Substitutions in a minibinder against ribosomal protein uS15

Target, small ribosomal subunit protein uS15: MSLSFNTKAKIIADFGRNNYDSGSTAVQIALLTAQINHLQDHFAVHKKDHHSRRGLLRIVSQRRKLLVYFKNKDLASYTDLIERLNLRR

Starting minibinder, 88 residues: SEEEEKLREAMGLVRAAVARGDEEARANGISDLEEAYARLAAIAYATMDGREREIFKRAVREVFSDKPEFGEKLIEKVEIYAEYIENQ

Folding the sequences together gives this model.
């Protein structure tokens, strides 16, 4: 189950900011977070889908890399994004 | 139909990228609108499979049917930028 076009459109609208680089990074992190949440709900029911689980681990790692980058680039926007996406700690 | 609904939704995605790209271009003094739209749209495009990408490209052509040269340039930039995103 992949994210719909409508969901992607909402994320672009909600997380595309006036700061060109920060807005693009925030959108990427928000899309990855939506994908992670979607897949986690899937795995609560279908624990034997090892291929999808490996894909989830890759996506989680990718988001972590972008979060580190974003924090280093723009701490204020990073803090706001973490709160908006409920990613605290 | 399901294909027609997905095309309509993809057109909404294209319009979202245009709206946010216009705001970012004005805020940052960027005059290359194809660049501004493509950078945002490519992020979403990189998450699409081949069928979704075909629908997205049709959606671009529909949204920019009055400016077909602009629509094709946008598609070209989106594909280039999505490839860079995938290869990071």
């Amino acid at each position: 189950m992949s994210l719909s076009f409508n969901t992607k459109a909402k994320i672009i609208a909600d997380f595309g900011r006036n700061n060109y680089d920060s807005g693009s990074t925030a959108v990427q992190i928000a899309l990855l977070t939506a994908q992670i949440n979607h897949l986690q709900d899937h795995f609560a029911v279908h624990k034997k889908d090892h291929h999808s689980r490996r894909g989830l681990l890759r996506i989680v790692s990718q988001r972590r890399k972008l979060l580190v980058y974003f924090k280093n680039k723009d701490l204020a926007s990073y803090t706001d994004l973490i709160e908006r996406l409920n990613l605290r700690r | 139909s399901e294909e027609e609904e997905k095309l309509r939704e993809a057109m909404g995605l294209v319009r979202a990228a245009v709206a946010r790209g216009d705001e970012e271009a004005r805020a940052n003094g960027i005059s290359d609108l194809e660049e501004a739209y493509a950078r945002l749209a490519a992020i979403a495009y990189a998450t699409m499979d081949g069928r979704e990408r075909e629908i997205f490209k049709r959606a671009v052509r529909e949204v920019f049917s009055d400016k077909p040269e602009f629509g094709e340039k946008l598609i070209e930039k989106v594909e280039i930028y999505a490839e860079y995103i995938e290869n990071q």

The site on the target comprises the helical residues F5, N6, K8, A9, I12, A13, Y20, S24, V27, Q28, L31, Q35, Q62, K65 and L66, and the loop residues S2, L3, S4, G16, R17 and N18. All structures and changes in binding described here are computed predictions, untested by experiment. Each trial alters the best design so far, called the reference, and is compared with it.

Trial 1. Q: The starting design has no reliable placement on the target, so its contacts are unknown. What does L13M/E24H/I30W do, changing two positions in binder helix 1 and one in a loop? A: It is expected to reduce affinity, and the start remains the reference. The variant cannot be placed reliably either, so no contact explains the result.

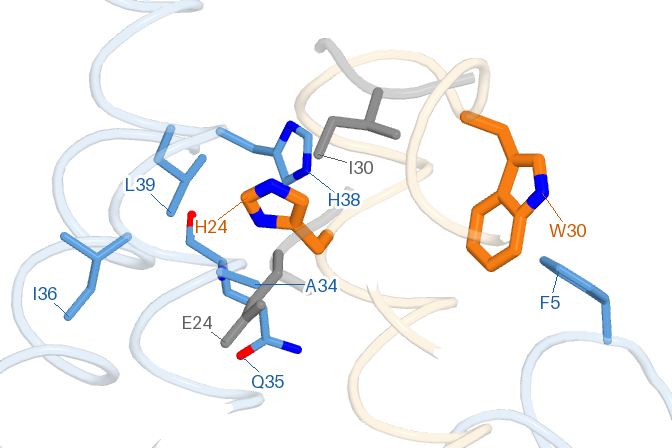
Binder E24H and I30W near target F5, Q35 and H38, with the old binder laid onto the new pose, old side chains gray, new ones orange and target residues blue. The close-ups each come from a single predicted structure, whose polar contacts are dashed; some don't hold up in repeat predictions, and the text doesn't count them.

Trial 2. Q: E52Q removes a negative charge from binder helix 3, again with no known contacts. How does it compare? A: Affinity is expected to fall, so E52 stays. The binding mode is still too uncertain to suggest a reason.

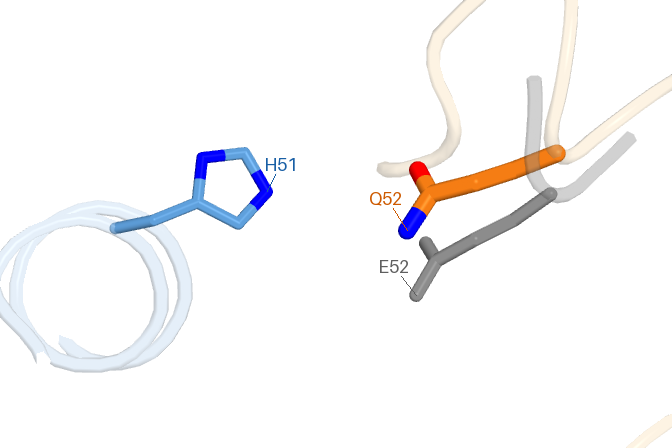
Binder E52Q near target H51, with the old binder laid onto the new pose.

Trial 3. Q: I43L moves a side-chain branch in binder helix 2, where the isoleucine has no assignable partners. What follows? A: The substitution is expected to enhance affinity and is carried forward. The binder now takes a defined position, with L43 against target S24, V27 and Q28. Leucine branches farther from the backbone and favors helices more, and either property may help it fit here.

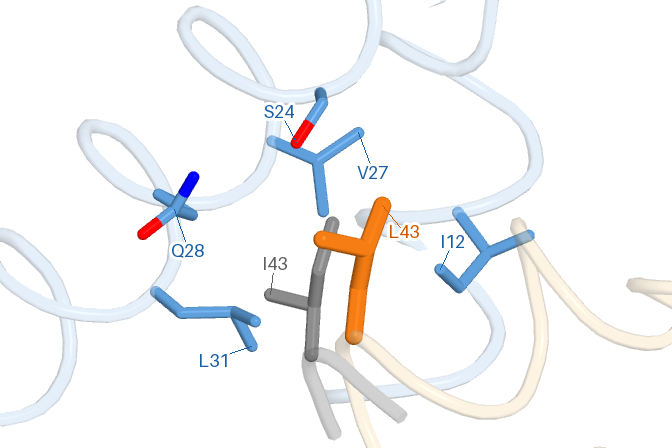
Binder I43L with target S24, V27 and Q28.

Trial 4. Q: In binder helix 1, A16 touches target A9, while E24 lies against target R17 and N18 and hydrogen-bonds to the latter's backbone. What comes of A16V/E24A? A: The pair is expected to enhance affinity and joins the reference. Binder V16 reaches target A9, I12 and A13, while A24 has no lasting contact. Binder E52 gains a salt bridge to target K8, and binder R20 trades a hydrogen bond to the target G16 backbone for contact with A13. Valine plausibly covers the nonpolar patch better, though neither substitution is tested alone.

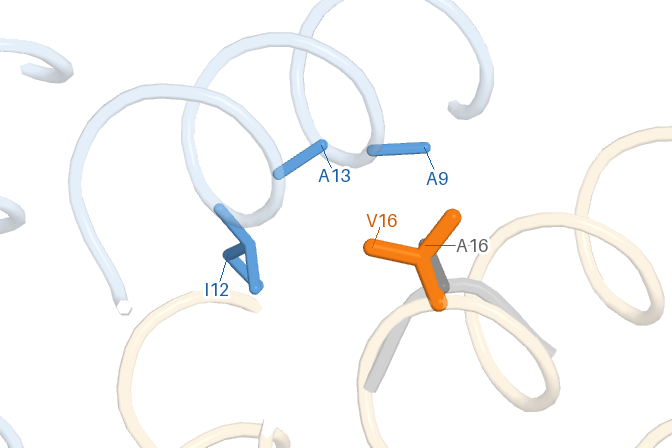
Binder A16V with target A9, I12 and A13.

Trial 5. Q: Binder E9, in helix 1, rests against target F5 and N6. Binder R20 touches target A13 and R17 and hydrogen-bonds to the A13 backbone. How does E9P/R20L fare? A: It is expected to reduce affinity sharply and is dropped. No dependable complex emerges. Proline may disturb the helix, and a leucine side chain cannot hydrogen-bond, so either could be responsible.

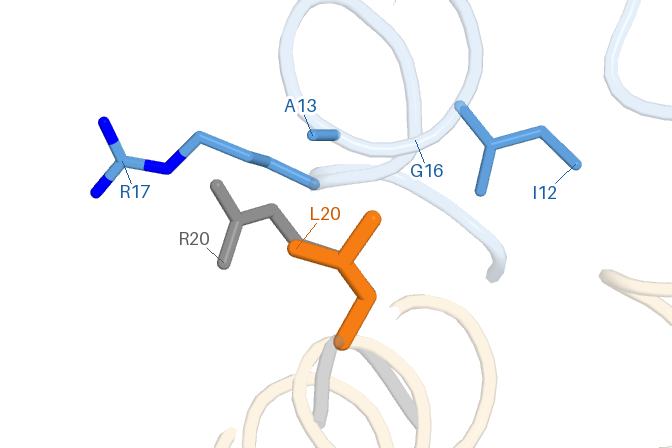
Binder R20L overlaid on the reference pose, with target A13, G16 and R17.

Trial 6. Q: Binder V16 covers target A9, I12 and A13, and T47 in binder helix 2 hydrogen-bonds to target K8. What is the effect of V16L/T47Q? A: Reduced affinity is expected, so the reference stands. Binder L16 keeps the same partners. Binder Q47 leaves target K8, touches L31 and hydrogen-bonds to Q35 and, through its own backbone, S2. Binder E9 also gains a hydrogen bond to target N6. These additions may not offset the lost K8 bond or a poorer fit of leucine.

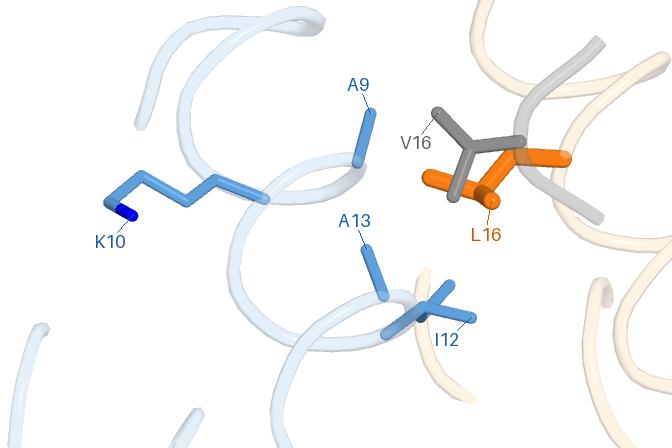
Binder V16L with target A9, K10, I12 and A13.

Trial 7. Q: E9Y puts an aromatic ring where the binder's glutamate meets target F5 and N6. Which way does binding move? A: The substitution is expected to reduce affinity greatly, and E9 stays. The binder loses its defined position, perhaps because there is too little room for a rigid ring, even beside an aromatic partner.

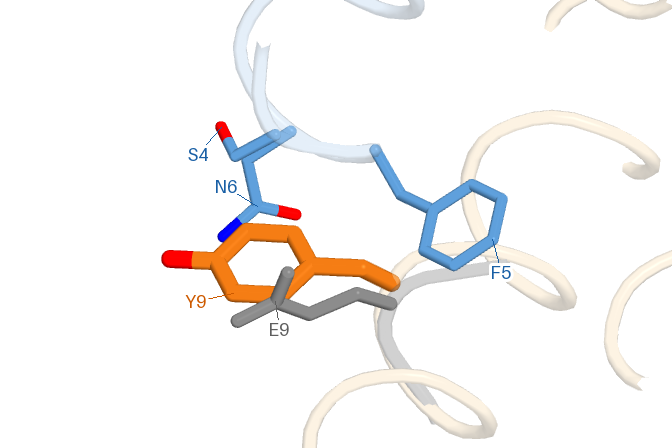
Binder E9Y overlaid on the reference pose, with target S4, F5 and N6.

Trial 8. Q: A44, in binder helix 2, sits against target K8. What does A44R do? A: A large reduction in affinity is expected, and alanine is retained. The complex becomes uncertain. Arginine probably crowds this spot while bringing positive charge close to the target's lysine.

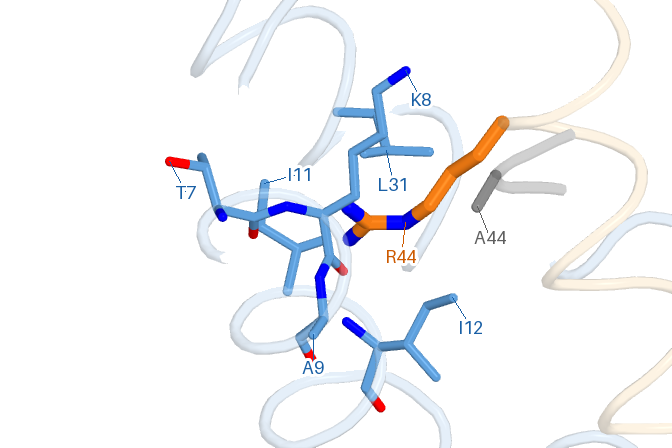
Binder A44R overlaid on the reference pose, with target K8, I12 and L31.

Trial 9. Q: Binder R20 contacts target A13 and R17, while R39 in binder helix 2 only grazes target D21. What about R20Q/R39M? A: The pair is expected to reduce affinity steeply and is set aside. No reliable placement remains. Losing the reach or charge of either arginine could matter, and their effects cannot be separated.

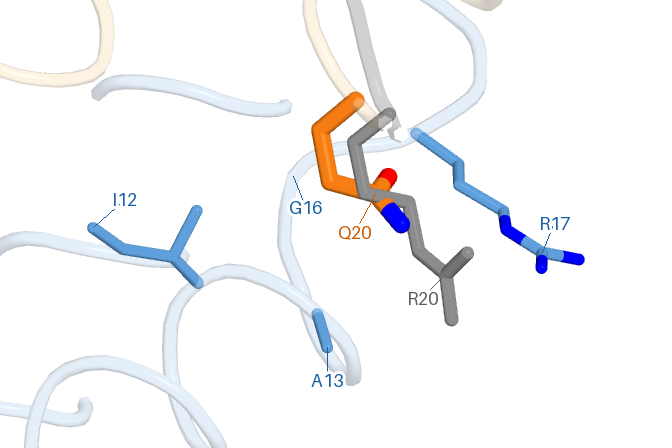
Binder R20Q with target I12, A13, G16 and R17.

Trial 10. Q: A10 in binder helix 1 touches target F5, and L40 in binder helix 2 touches target G16. How does A10E/L40M compare? A: It is expected to reduce affinity markedly, leaving the reference unchanged. The binding mode is unresolved. A charged group beside the phenyl ring is a plausible cause, but the longer methionine may contribute.

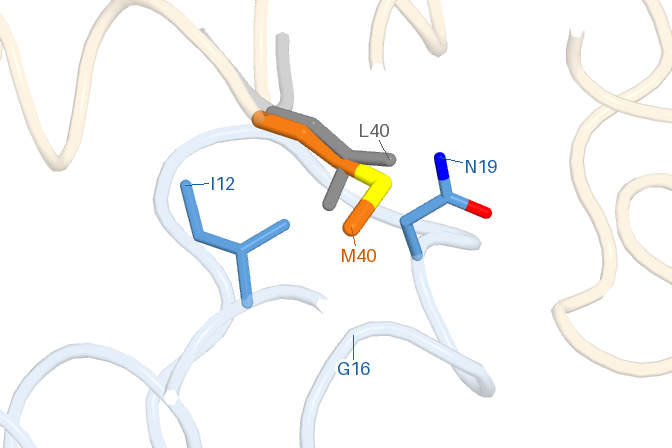
Binder L40M overlaid on the reference pose, with target I12, G16 and N19.

Trial 11. Q: L40V shortens the binder side chain that meets target G16. What is the result? A: This is expected to enhance affinity, and V40 enters the reference. The valine just brushes target I12, while binder V16 loses contact with target A9, and binder A44 with target K8. The contacts do not explain the gain, though a smaller residue might let the helices settle more comfortably.

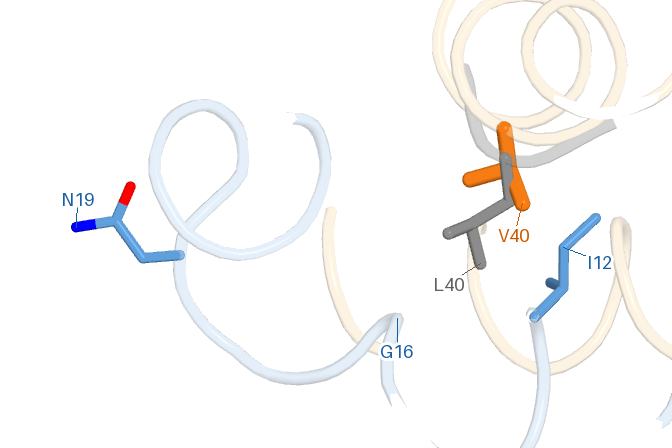
Binder L40V with target I12, G16 and N19.

Trial 12. Q: Binder R20 now lies against target A13 and G16, still hydrogen-bonding to the A13 backbone. What happens with R20E? A: Affinity is expected to drop sharply, so R20 is kept. The variant has no settled position. Arginine can donate hydrogen bonds to the backbone carbonyls exposed where a helix ends, whereas the shorter, negative glutamate is probably repelled by them.

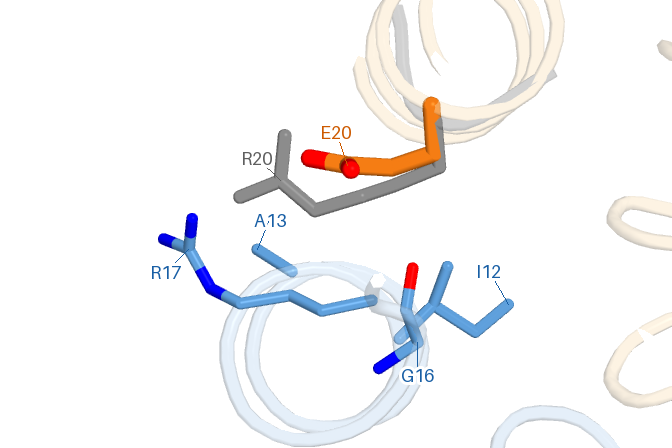
Binder R20E overlaid on the reference pose, with target A13, G16 and R17.

Trial 13. Q: Binder R20 meets target A13 and G16, binder L43 meets target S24, V27 and Q28, and I55 in binder helix 3 meets target F5. What does R20E/L43R/I55V do? A: It is expected to reduce affinity greatly and is discarded. The complex is again ill defined. R20E has a large effect alone, so little can be concluded about a charge at binder position 43 or a shorter residue at 55.

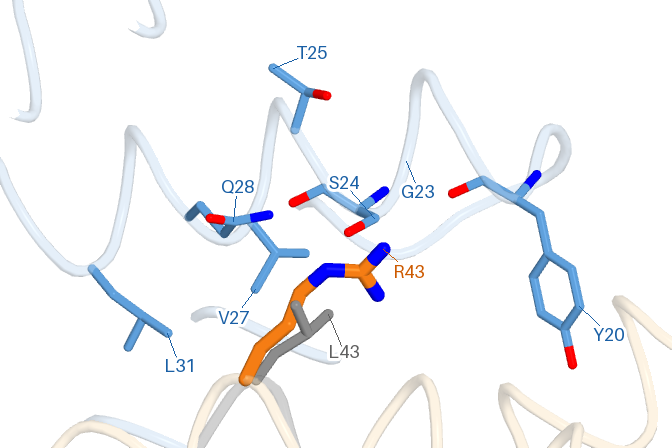
Binder L43R overlaid on the reference pose, with target S24, V27 and Q28.

Trial 14. Q: In binder helix 1, K6 touches target F5, and L13 lies against target K8 and A9. How does K6F/L13W fare? A: Strongly reduced affinity is expected, and neither substitution is kept. The binder cannot be placed with confidence. One or both rings may be too bulky for the space between the binder and target helices.

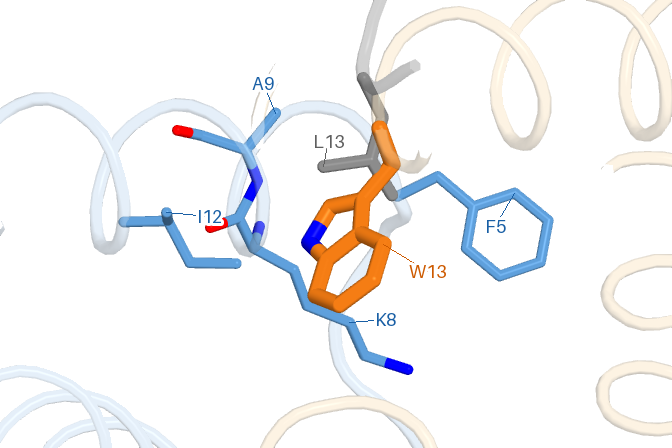
Binder L13W with target F5, K8, A9 and I12.

Trial 15. Q: Binder E52 hydrogen-bonds to target S2, touches F5 and forms a salt bridge with K8. What follows from E52V? A: It is expected to reduce affinity, so glutamate stays. Valine keeps the contact with target F5 but loses both polar links. Binder L13, V16 and R20 gain contacts with target F5, A9 and I12, respectively, which apparently do not compensate.

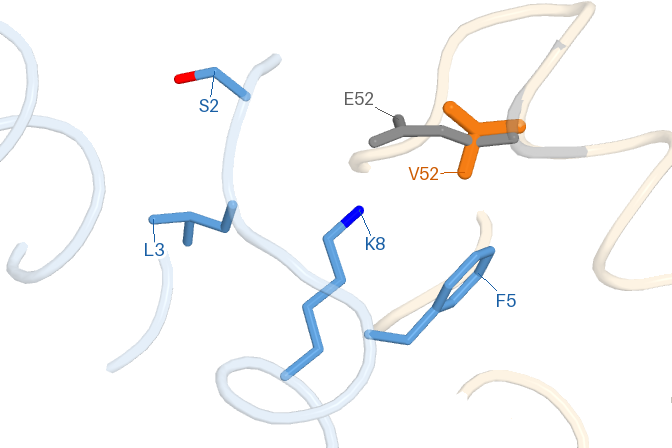
Binder E52V with target S2, L3, F5 and K8.

Trial 16. Q: Binder R39 now rests on target Y20, and I85 in binder helix 4 has only marginal contact with target Q28. What is the effect of R39M/I85E? A: The pair is expected to reduce affinity severely and is dropped. No clear binding mode remains. Arginine may suit the tyrosine ring better than methionine does, but here, as in trial 9, R39M comes with another substitution.

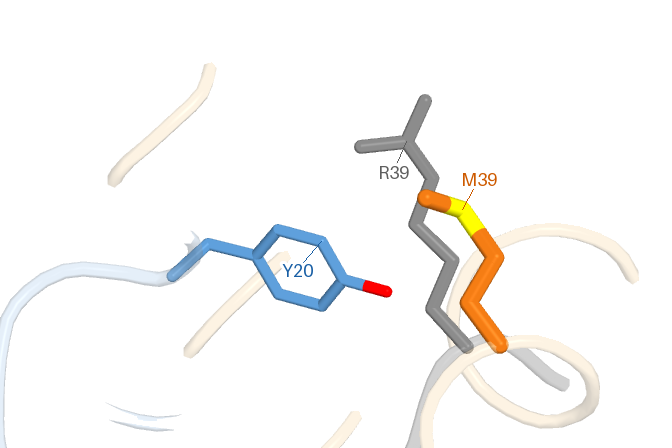
Binder R39M with target Y20.

Trial 17. Q: Binder E9 touches target F5 and N6, E23 in binder helix 1 has no consistent partner, and the binder's loop residue I30 touches target Y20. What comes of E9Q/E23A/I30D? A: Together they are expected to enhance affinity, and all are carried forward. Binder Q9 keeps its partners and adds a hydrogen bond to the target N6 backbone, binder A23 grazes target N18, and binder D30 hydrogen-bonds to target Y20. Binder R20 leaves target A13 and picks up I12 and R17. The new hydrogen bonds may account for the gain, though no single substitution can be credited.

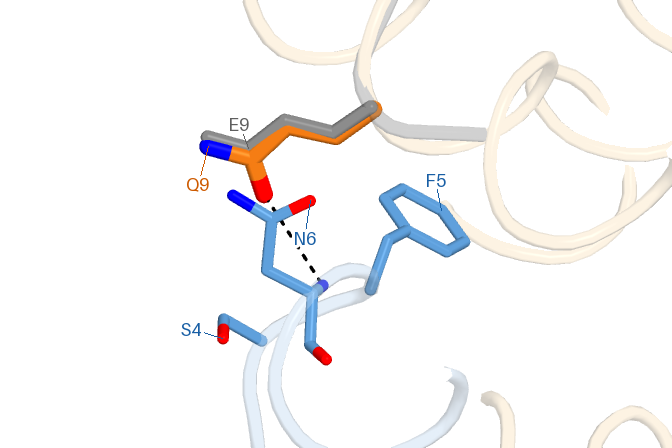
Binder E9Q with target S4, F5 and N6.

Trial 18. Q: Binder A10 sits against target F5. How does A10K compare? A: It is expected to reduce affinity greatly, so A10 remains. The binder's position becomes uncertain. Together with the glutamate in trial 10, this suggests that a long, charged side chain fits poorly beside the ring.

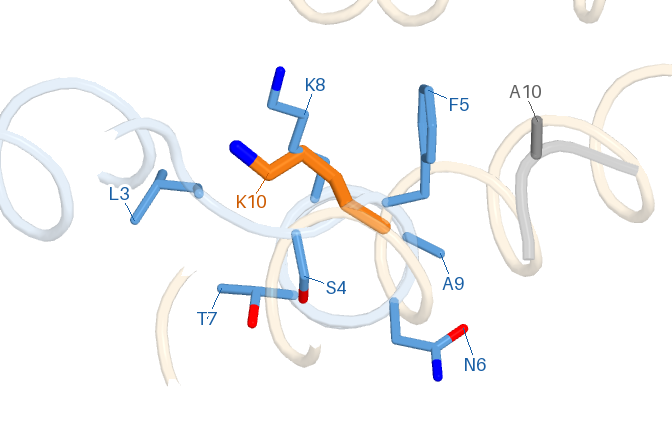
Binder A10K overlaid on the reference pose, with target S4, F5 and N6.

The best design overall comes from trial 17. It carries E9Q/A16V/E23A/E24A/I30D/L40V/I43L, a combination expected to enhance affinity greatly over the start.

Final sequence: SEEEEKLRQAMGLVRVAVARGDAAARANGDSDLEEAYARVAALAYATMDGREREIFKRAVREVFSDKPEFGEKLIEKVEIYAEYIENQ

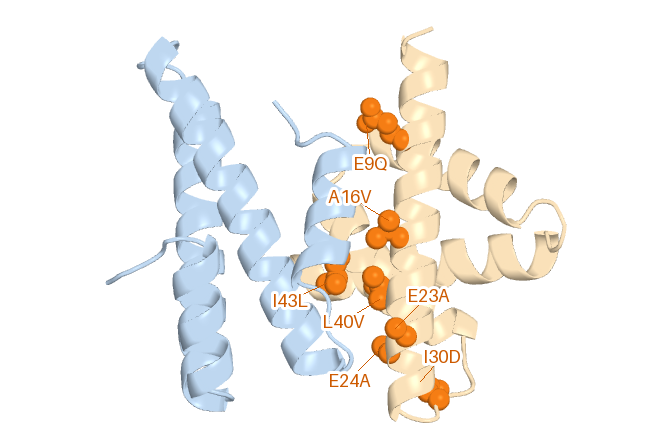
The final complex, with the target pale blue, the binder pale orange and side chains that differ from the start as orange spheres.

Against this target, the predictions favor closely fitting nonpolar side chains of modest size. Binder A10, M48 and I55 gather around target F5, while binder L13 and V16 cover target K8, A9, I12 and A13. In binder helix 2, V40 meets target I12, A44 meets K8, and L43 meets S24, V27 and Q28. Single substitutions support alanine at 10 and 44, valine at 40 and leucine at 43.

Around this core, the predictions favor specific polar partners. Glutamate at binder position 52 engages target S2 and K8, and threonine at 47 also bonds to K8. Arginine at binder position 20 reaches the target loop from G16 to N18. With less direct support, binder Q9 bonds to the target N6 backbone, and binder D30 and R39 engage target Y20. Binder N28 bonds to target N18, and binder Q88 to target Q28 and K65, though neither position is varied.

The predictions disfavor long, charged residues at binder positions 10 and 44, tyrosine at 9, charge reversal at 20 and loss of the carboxylate at 52. Proline at 9 and aromatic rings at 6 and 13 also call for caution, although that evidence comes only from combined substitutions.